# Editing a minibinder against a SiaC family protein

The target is a SiaC family regulatory phosphoprotein domain-containing protein from Cytophagales, and the sequence used may be a single domain of it. All structures and binding effects here come from evaluating computer-modelled interfaces, with nothing measured.

Target sequence: MFIENGKNLIVESKKDAYFVPYVNFDADTQHCLVEGESYLEDAFEFYDNMMNWFKEYFKTHQKVVLDCKLSYFNTSSSRALLDLFRLLKEFEDDGKQITVNWYYPKEDHDDMRIEGEDFMDESEMHLNIISY

Starting binder, 79 residues: GKYKPKEFLEHPFLFEAIAREVAHRVRKYLKGKGIDVDKEDVKDVAREVLEEFKGKGAEDVYEYIREYIVPEVIRRILQ

The two are predicted to dock like this:
Amino acid sequence: MFIENGKNLIVESKKDAYFVPYVNFDADTQHCLVEGESYLEDAFEFYDNMMNWFKEYFKTHQKVVLDCKLSYFNTSSSRALLDLFRLLKEFEDDGKQITVNWYYPKEDHDDMRIEGEDFMDESEMHLNIISY
Amino acid sequence: GKYKPKEFLEHPFLFEAIAREVAHRVRKYLKGKGIDVDKEDVKDVAREVLEEFKGKGAEDVYEYIREYIVPEVIRRILQ
């Protein structure tokens, strides 16, 4: 469930709303976090809300850090994440200062690391691939 | 926004995303039956099935994966 309080976008990850990642996009700190599992059947609307937040955010801001700490994501989320990273690349090409951190667990059998590298190659958006 | 199977099957990146999801679903199902299979072996089978089923009509990629691809991959692995 999206909770919007003017300049922040927050989604709480609950057990009953399983497969929905936690989202915390904070314009005051210029930090954005997506964390957990993204197993949505229709990820388009979910991630479109995040993309719309960036479109509004960059009207008055020049810099952002996005942390992606996903433990799993499905095919719909893969397409939506690709669209999101391509949007961020467009803003970066337009002069915005964007840092994207892609976190993967060291003991995750390398699937999340490879996924981050593939997103970077496909979107052309630079992702910092970071173990935790 | 529509997530049609054809849009995924024609992009190498998204084709691979389907293969990964199919392998995840198949391995989870088989593990529940007490059968462990290698992830890369399942992905190879998934890619073969995806190529054979490119023309299969489905309303969206979710139906395509659940109703056509996953069952066929399971069938091939168990034979």

The binder's first loop and helix 1 bring Y3 against target F44, S76 and R79, and F8 against target T75 and R79, while binder E7 forms a salt bridge with that arginine. Helix 2 runs across the site, from binder F13 near target F119 to binder H24 beside target Y39 and Y72. On helix 3, binder K39 pairs with target D111, and helix 4 brings binder Y62 to target E41 and binder I65 to target T75.

Edits always name binder residues. Each candidate is built on and compared with the baseline, the leading design at that point, which is initially the starting binder.

## 1. L14W

Binder L14, in helix 2, rests against target R79. Replacing it with tryptophan is predicted to destabilize the complex.

The indole reaches target S78 and L82 as well as R79, but binder F13 loses target L82, and the backbone of binder A17 loses its hydrogen bond to target T75. The large ring probably makes its contacts at its neighbours' expense.

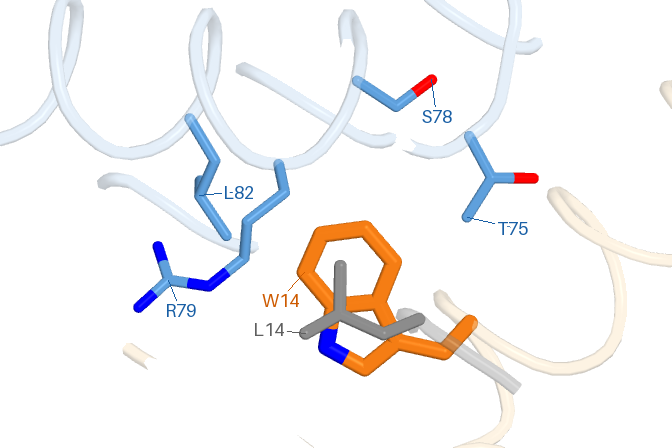
L14W near target T75, S78, R79 and L82, with the old side chain gray, the new one orange and target residues blue. Throughout, dashed lines are the polar contacts of just the one model drawn; a bond that most other predictions lack is treated as absent in the text.

## 2. E21D

Binder E21, in helix 2, lies against target N74 and hydrogen-bonds to both the side chain and backbone of target T75. Shortening it to aspartate reduces predicted binding.

D21 retains those interactions, fits against T75 and adds a hydrogen bond to target Y72. The contacts do not account for the loss.

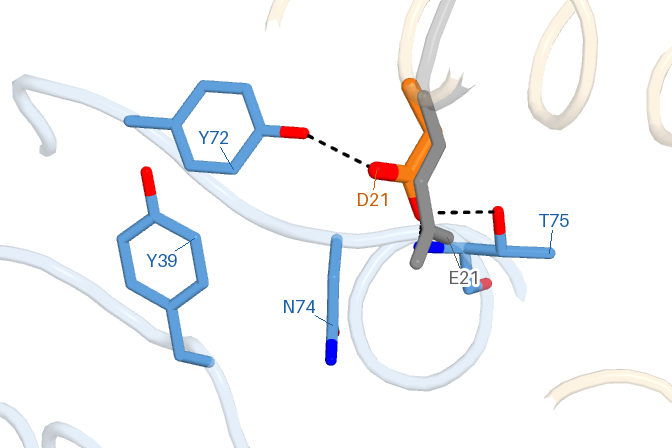
E21D with target Y39, Y72, N74 and T75.

## 3. L14D/I65S

Two hydrophobic residues turn polar: L14, which contacts target R79, and I65 in helix 4, which contacts target T75. The result is a large predicted loss.

The model finds no reliable placement for the binder. Aspartate might seem a natural partner for arginine, but both edits remove nonpolar surface, which may matter more. Their effects cannot be separated.

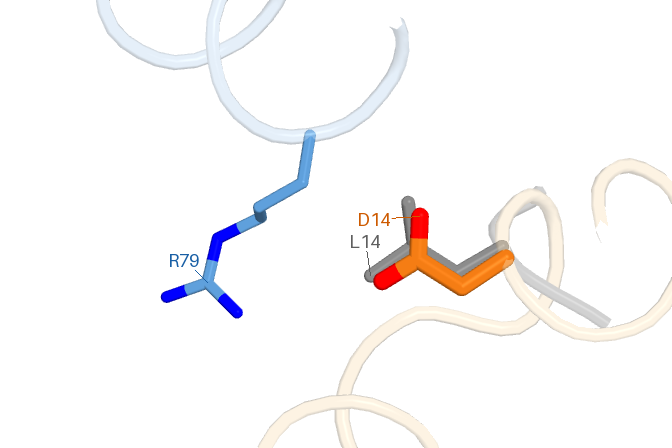
L14D beside target R79, with the variant overlaid on the earlier design's pose.

## 4. V61E

Binder V61, in helix 4, only grazes target T75 and S76. Glutamate here is predicted to be severely damaging.

No dependable bound arrangement emerges. A plausible cause is that the carboxylate would be partly buried, shedding water without gaining a positive partner.

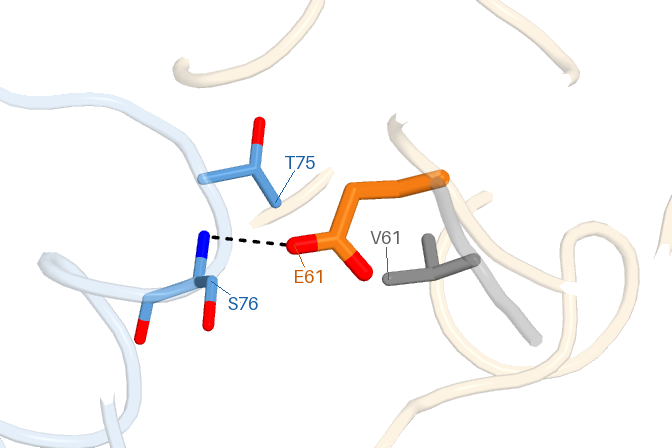
V61E next to target T75 and S76.

## 5. F8W/R20M

F8 leans on target T75 and R79, while R20, in helix 2, lies along target E115 and forms a salt bridge with it. With tryptophan and methionine in their places, predicted binding is greatly reduced.

The binder's position becomes uncertain. Methionine cannot form the salt bridge, and tryptophan may be too wide for the phenylalanine's space. Either or both could be responsible.

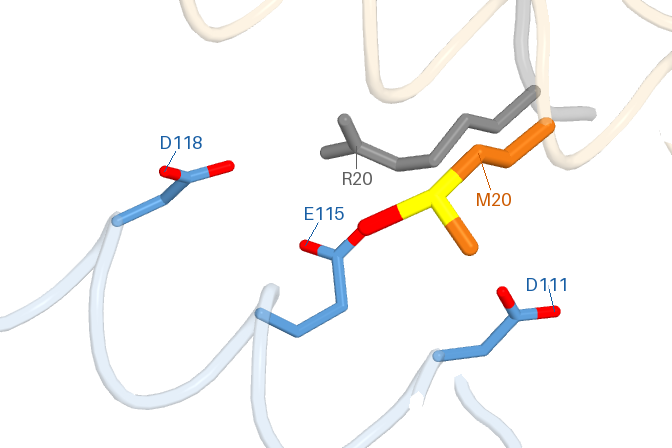
R20M with target D111, E115 and D118.

## 6. G1Y

G1, at the binder's N terminus, makes only glancing contact with target F44. A tyrosine here is predicted to stabilize the complex.

Its ring settles against F44, which binder Y3 also touches. The terminus probably has room to add aromatic contact without crowding other residues. G1Y enters the baseline.

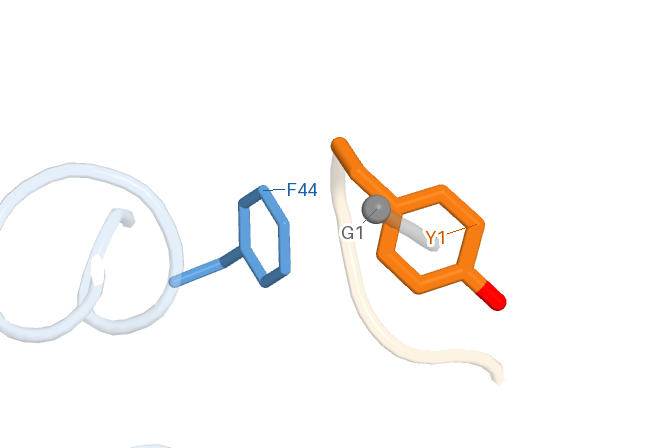
G1Y beside target F44.

## 7. L14W/E21D

This candidate combines two helix 2 edits on the Y1 baseline, replacing the leucine against target R79 and the glutamate at target N74 and T75. The pair is predicted to destabilize the complex severely.

The model cannot place the binder with any certainty. Each edit was unfavorable alone in the starting design, and there is no sign that they compensate for each other.

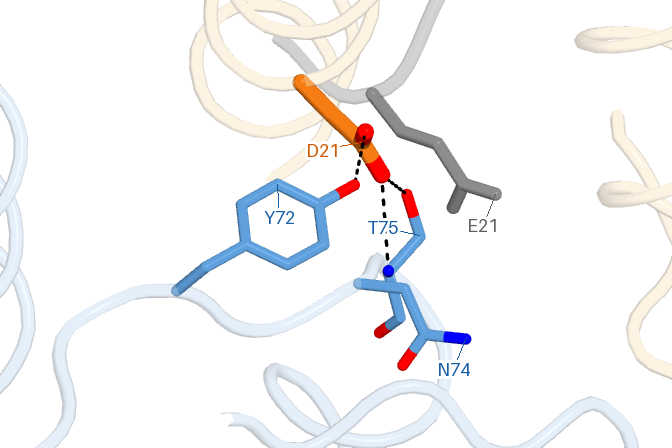
E21D with target Y72, N74 and T75.

## 8. L14W

Tryptophan alone replaces L14, next to target R79, now with Y1 present. The predicted loss is large.

W14 again contacts target S78, R79 and L82. Meanwhile binder Y3 loses target S76, binder F8 loses target R79, and binder F13 loses target L82. The indole seems to act as a wedge, loosening three other aromatic side chains.

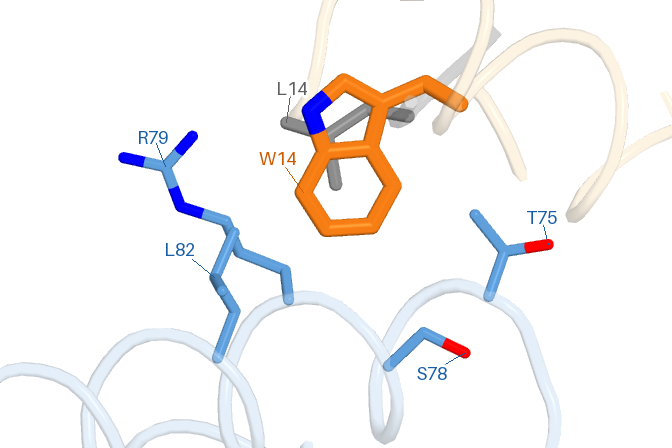
L14W among target T75, S78, R79 and L82.

## 9. Y3L/F8L

Y3 spans target F44, S76 and R79, and F8 covers target T75 and R79. Changing both to leucine is predicted to be highly damaging.

L3 just brushes R79, and L8 has no persistent contact with the target. Hydrophobicity alone appears insufficient for this pair: rings offer reach and flat faces that suit an arginine. Each edit's share is unknown.

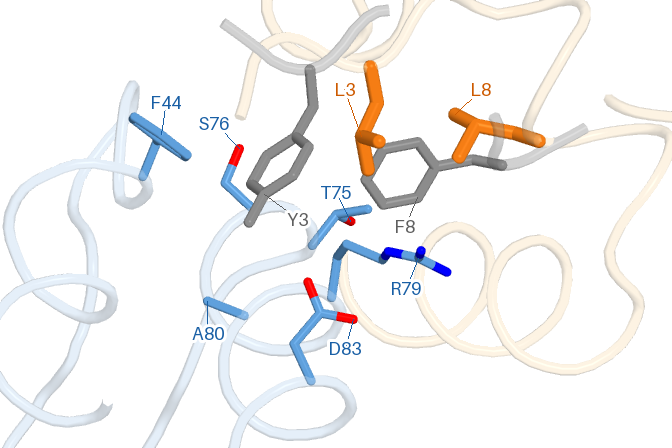
Y3L/F8L with target F44, T75, S76, R79, A80 and D83.

## 10. F13V/I65Y

F13 sits among target L82, D118, F119 and E122, while I65 touches target T75 only lightly in this baseline. When the first shrinks to valine and the second grows to tyrosine, predicted binding is sharply reduced.

No trustworthy pose is found. Valine probably leaves much of the phenylalanine's site empty, and tyrosine may crowd T75, but neither edit is tested alone.

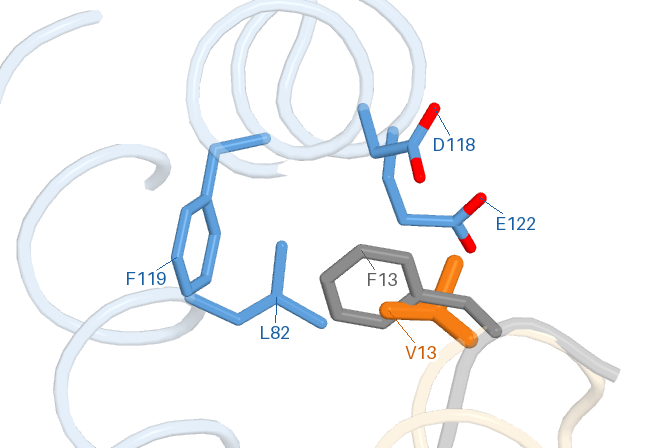
F13V near target L82, D118, F119 and E122, with the variant overlaid on the earlier design's pose.

## 11. V61I

V61, at the fringe of target T75 and S76, gains one carbon as isoleucine. The edit is predicted to be advantageous.

I61 still meets those residues only lightly, while binder R25 gains contact with target Y39. A slightly larger nonpolar group may seat the helices better, which would also fit the poor result with glutamate, though the local contacts explain little. V61I joins G1Y in the baseline.

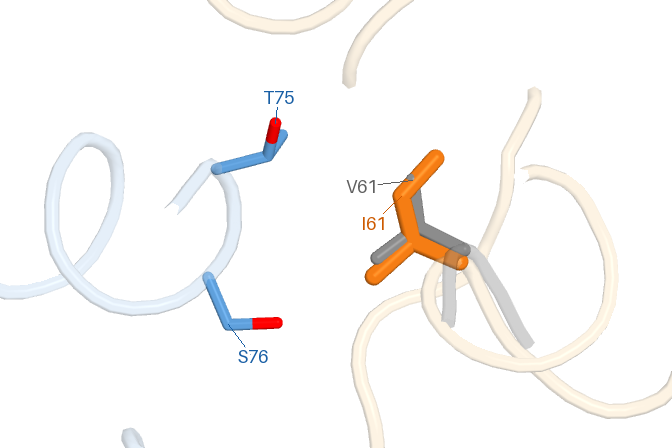
V61I next to target T75 and S76.

## 12. E21D

On the Y1/I61 baseline, aspartate replaces the glutamate that contacts target N74 and hydrogen-bonds to target T75. This gives a large predicted loss.

The binder has no well-defined pose, so there are no new contacts to interpret. The shorter side chain may need a closer approach than the surrounding residues allow.

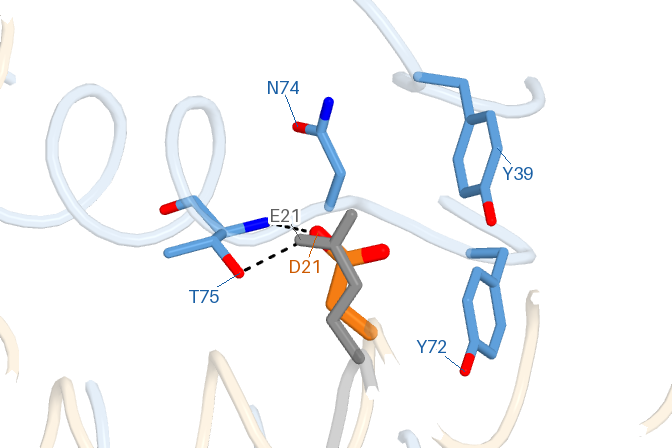
E21D with target Y39, Y72, N74 and T75.

## 13. E7R

E7, in helix 1, began in a salt bridge with target R79 but only skims it in this baseline. Reversing its charge is predicted to destabilize the complex strongly.

R7 also skims R79, and the binder shifts. Binder Y1 loses target F44, and binder Y3 loses target S76 and R79. Binder K2 picks up F44, and binder Y62 hydrogen-bonds to S76 and the backbone of target E41, evidently without compensating. Repulsion between the arginines may drive the rearrangement.

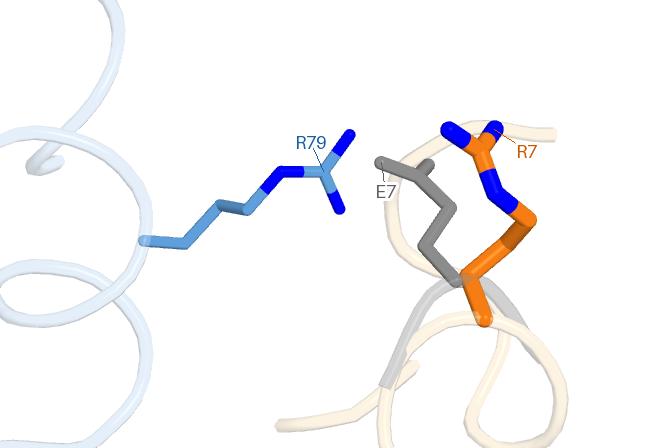
E7R beside target R79.

## 14. L14W/E21D

The two edits return with Y1 and I61 in place, replacing L14 at target R79 and E21 at target N74 and T75. Predicted binding is much reduced.

In a shifted pose, W14 touches target S78, R79 and L82, and D21 hydrogen-bonds to target Y72 and T75. Binder R20 and K43 gain salt bridges to target D118 and D111 respectively, and binder Y62 meets T75. However, binder Y3, F8 and F13 lose the same contacts as in candidate 8, suggesting that the tryptophan is again disruptive.

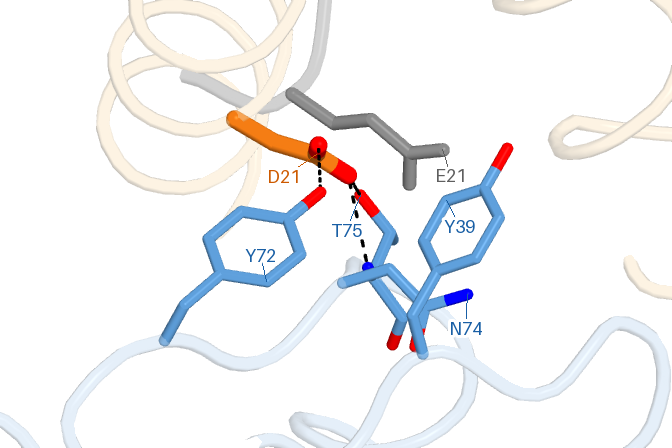
E21D with target Y39, Y72, N74 and T75.

## 15. L14F

Phenylalanine, a smaller aromatic than tryptophan, replaces the leucine against target R79. It is predicted to be damaging.

F14 contacts target R79 and L82, and binder I18 takes up a contact with target T75 while binder I65 loses one. Even a single ring may disturb how the helices sit, although these changes do not firmly explain the loss.

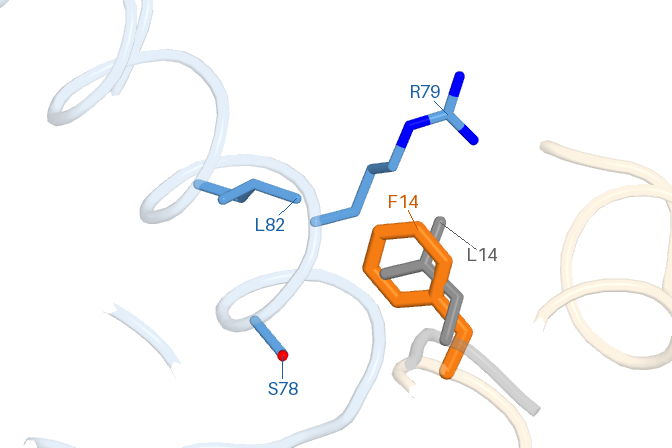
L14F with target S78, R79 and L82.

## 16. E21D/Y62N

E21, at target N74 and T75, becomes aspartate, and Y62, which lies against target E41 from helix 4, becomes asparagine. Together they give a predicted gain.

D21 hydrogen-bonds to target Y72 and T75 while staying against N74. N62 hydrogen-bonds to target S76 and the backbone of target L40 and E41. Binder R20 gains a salt bridge to target D118, though binder A17 loses its backbone bond to T75.

This candidate differs from candidate 12 only by Y62N, so asparagine makes the difference when D21 is present. Its compact amide may let the binder approach closely enough to suit aspartate. Y62N is not tested with E21, and both edits enter the baseline.

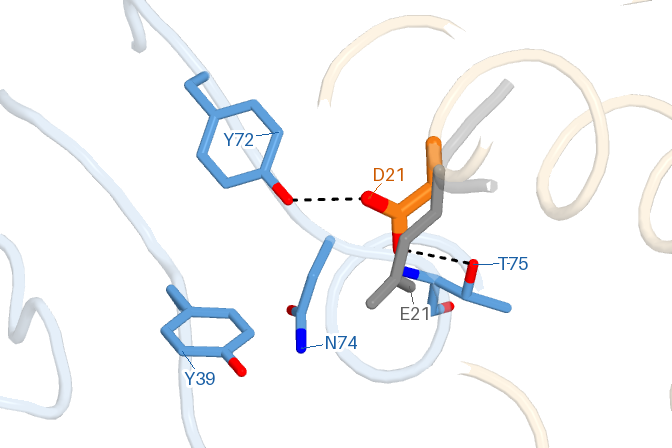
E21D with target Y39, Y72, N74 and T75.

## 17. I18V

I18, in helix 2, has only marginal contact with target T75. Trimming it to valine is predicted to be very damaging.

V18 actually makes fuller contact with T75, while binder D60 comes near the like-charged target E41. That repulsion, or altered packing within the binder, might contribute, but the contacts hardly explain so large a loss.

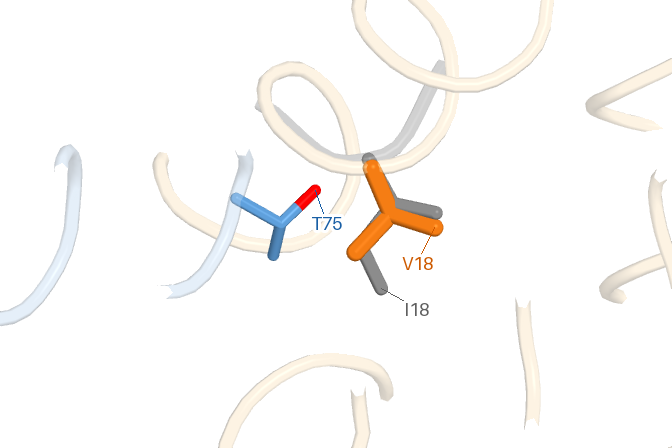
I18V beside target T75.

## 18. I65V/R66D

In helix 4, I65 rests against target T75, and R66 has no lasting target contact. With valine and aspartate at these positions, predicted binding is improved.

V65 touches T75 only lightly, while D66 lies against target Y39 and hydrogen-bonds to it. The backbone of binder Y1 also gains a hydrogen bond to target D42. A carboxylate is a good partner for a tyrosine hydroxyl, but the gain belongs to the pair, and both edits are kept.

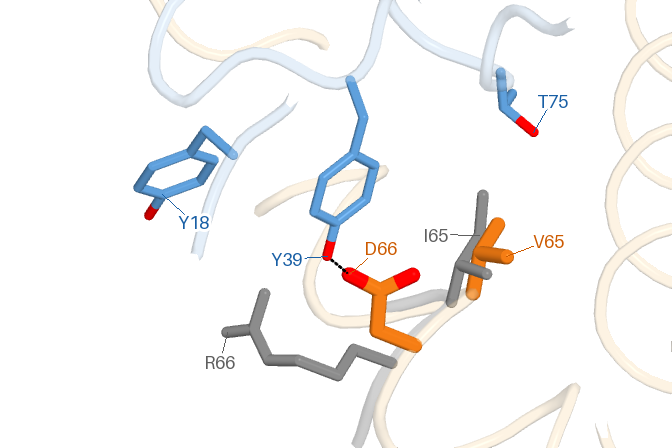
I65V/R66D with target Y18, Y39 and T75.

## The resulting design

Candidate 18 is the best overall, carrying G1Y/E21D/V61I/Y62N/I65V/R66D. Its predicted binding is far better than that of the starting design, and its interface is modelled with confidence.

Final sequence: YKYKPKEFLEHPFLFEAIARDVAHRVRKYLKGKGIDVDKEDVKDVAREVLEEFKGKGAEDINEYVDEYIVPEVIRRILQ

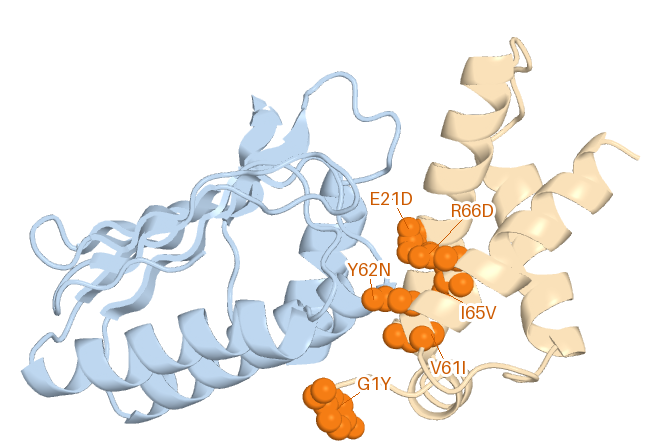
The whole final complex, with the target pale blue, the binder pale orange and side chains that differ from the start as orange spheres.

## What this target wants from a binder

The predictions favor aromatic cover from binder Y1, Y3 and F8 across target F44, T75, S76 and R79, with binder F13 set among target L82, D118, F119 and E122. Support for Y3, F8 and F13 comes from contacts and paired edits. Between these rings, binder position 14 prefers leucine to either larger aromatic tried. Near target T75, isoleucine is preferred at binder positions 18 and 61.

Around the target's Y39–E41 and Y72–S76 stretches, the predictions favor short hydrogen-bonding side chains in combination: binder D21 with N62, and D66 with V65. Complementary charges complete the modelled interface, with binder E7 at target R79, binder R20 at target E115 and D118, and binder K39 at target D111.

The predictions argue against extra bulk at binder position 14, arginine at 7, glutamate at 61, valine at 18, and D21 while Y62 remains. They also caution against judging an edit by its own new contacts, since several candidates add some and still lose predicted binding.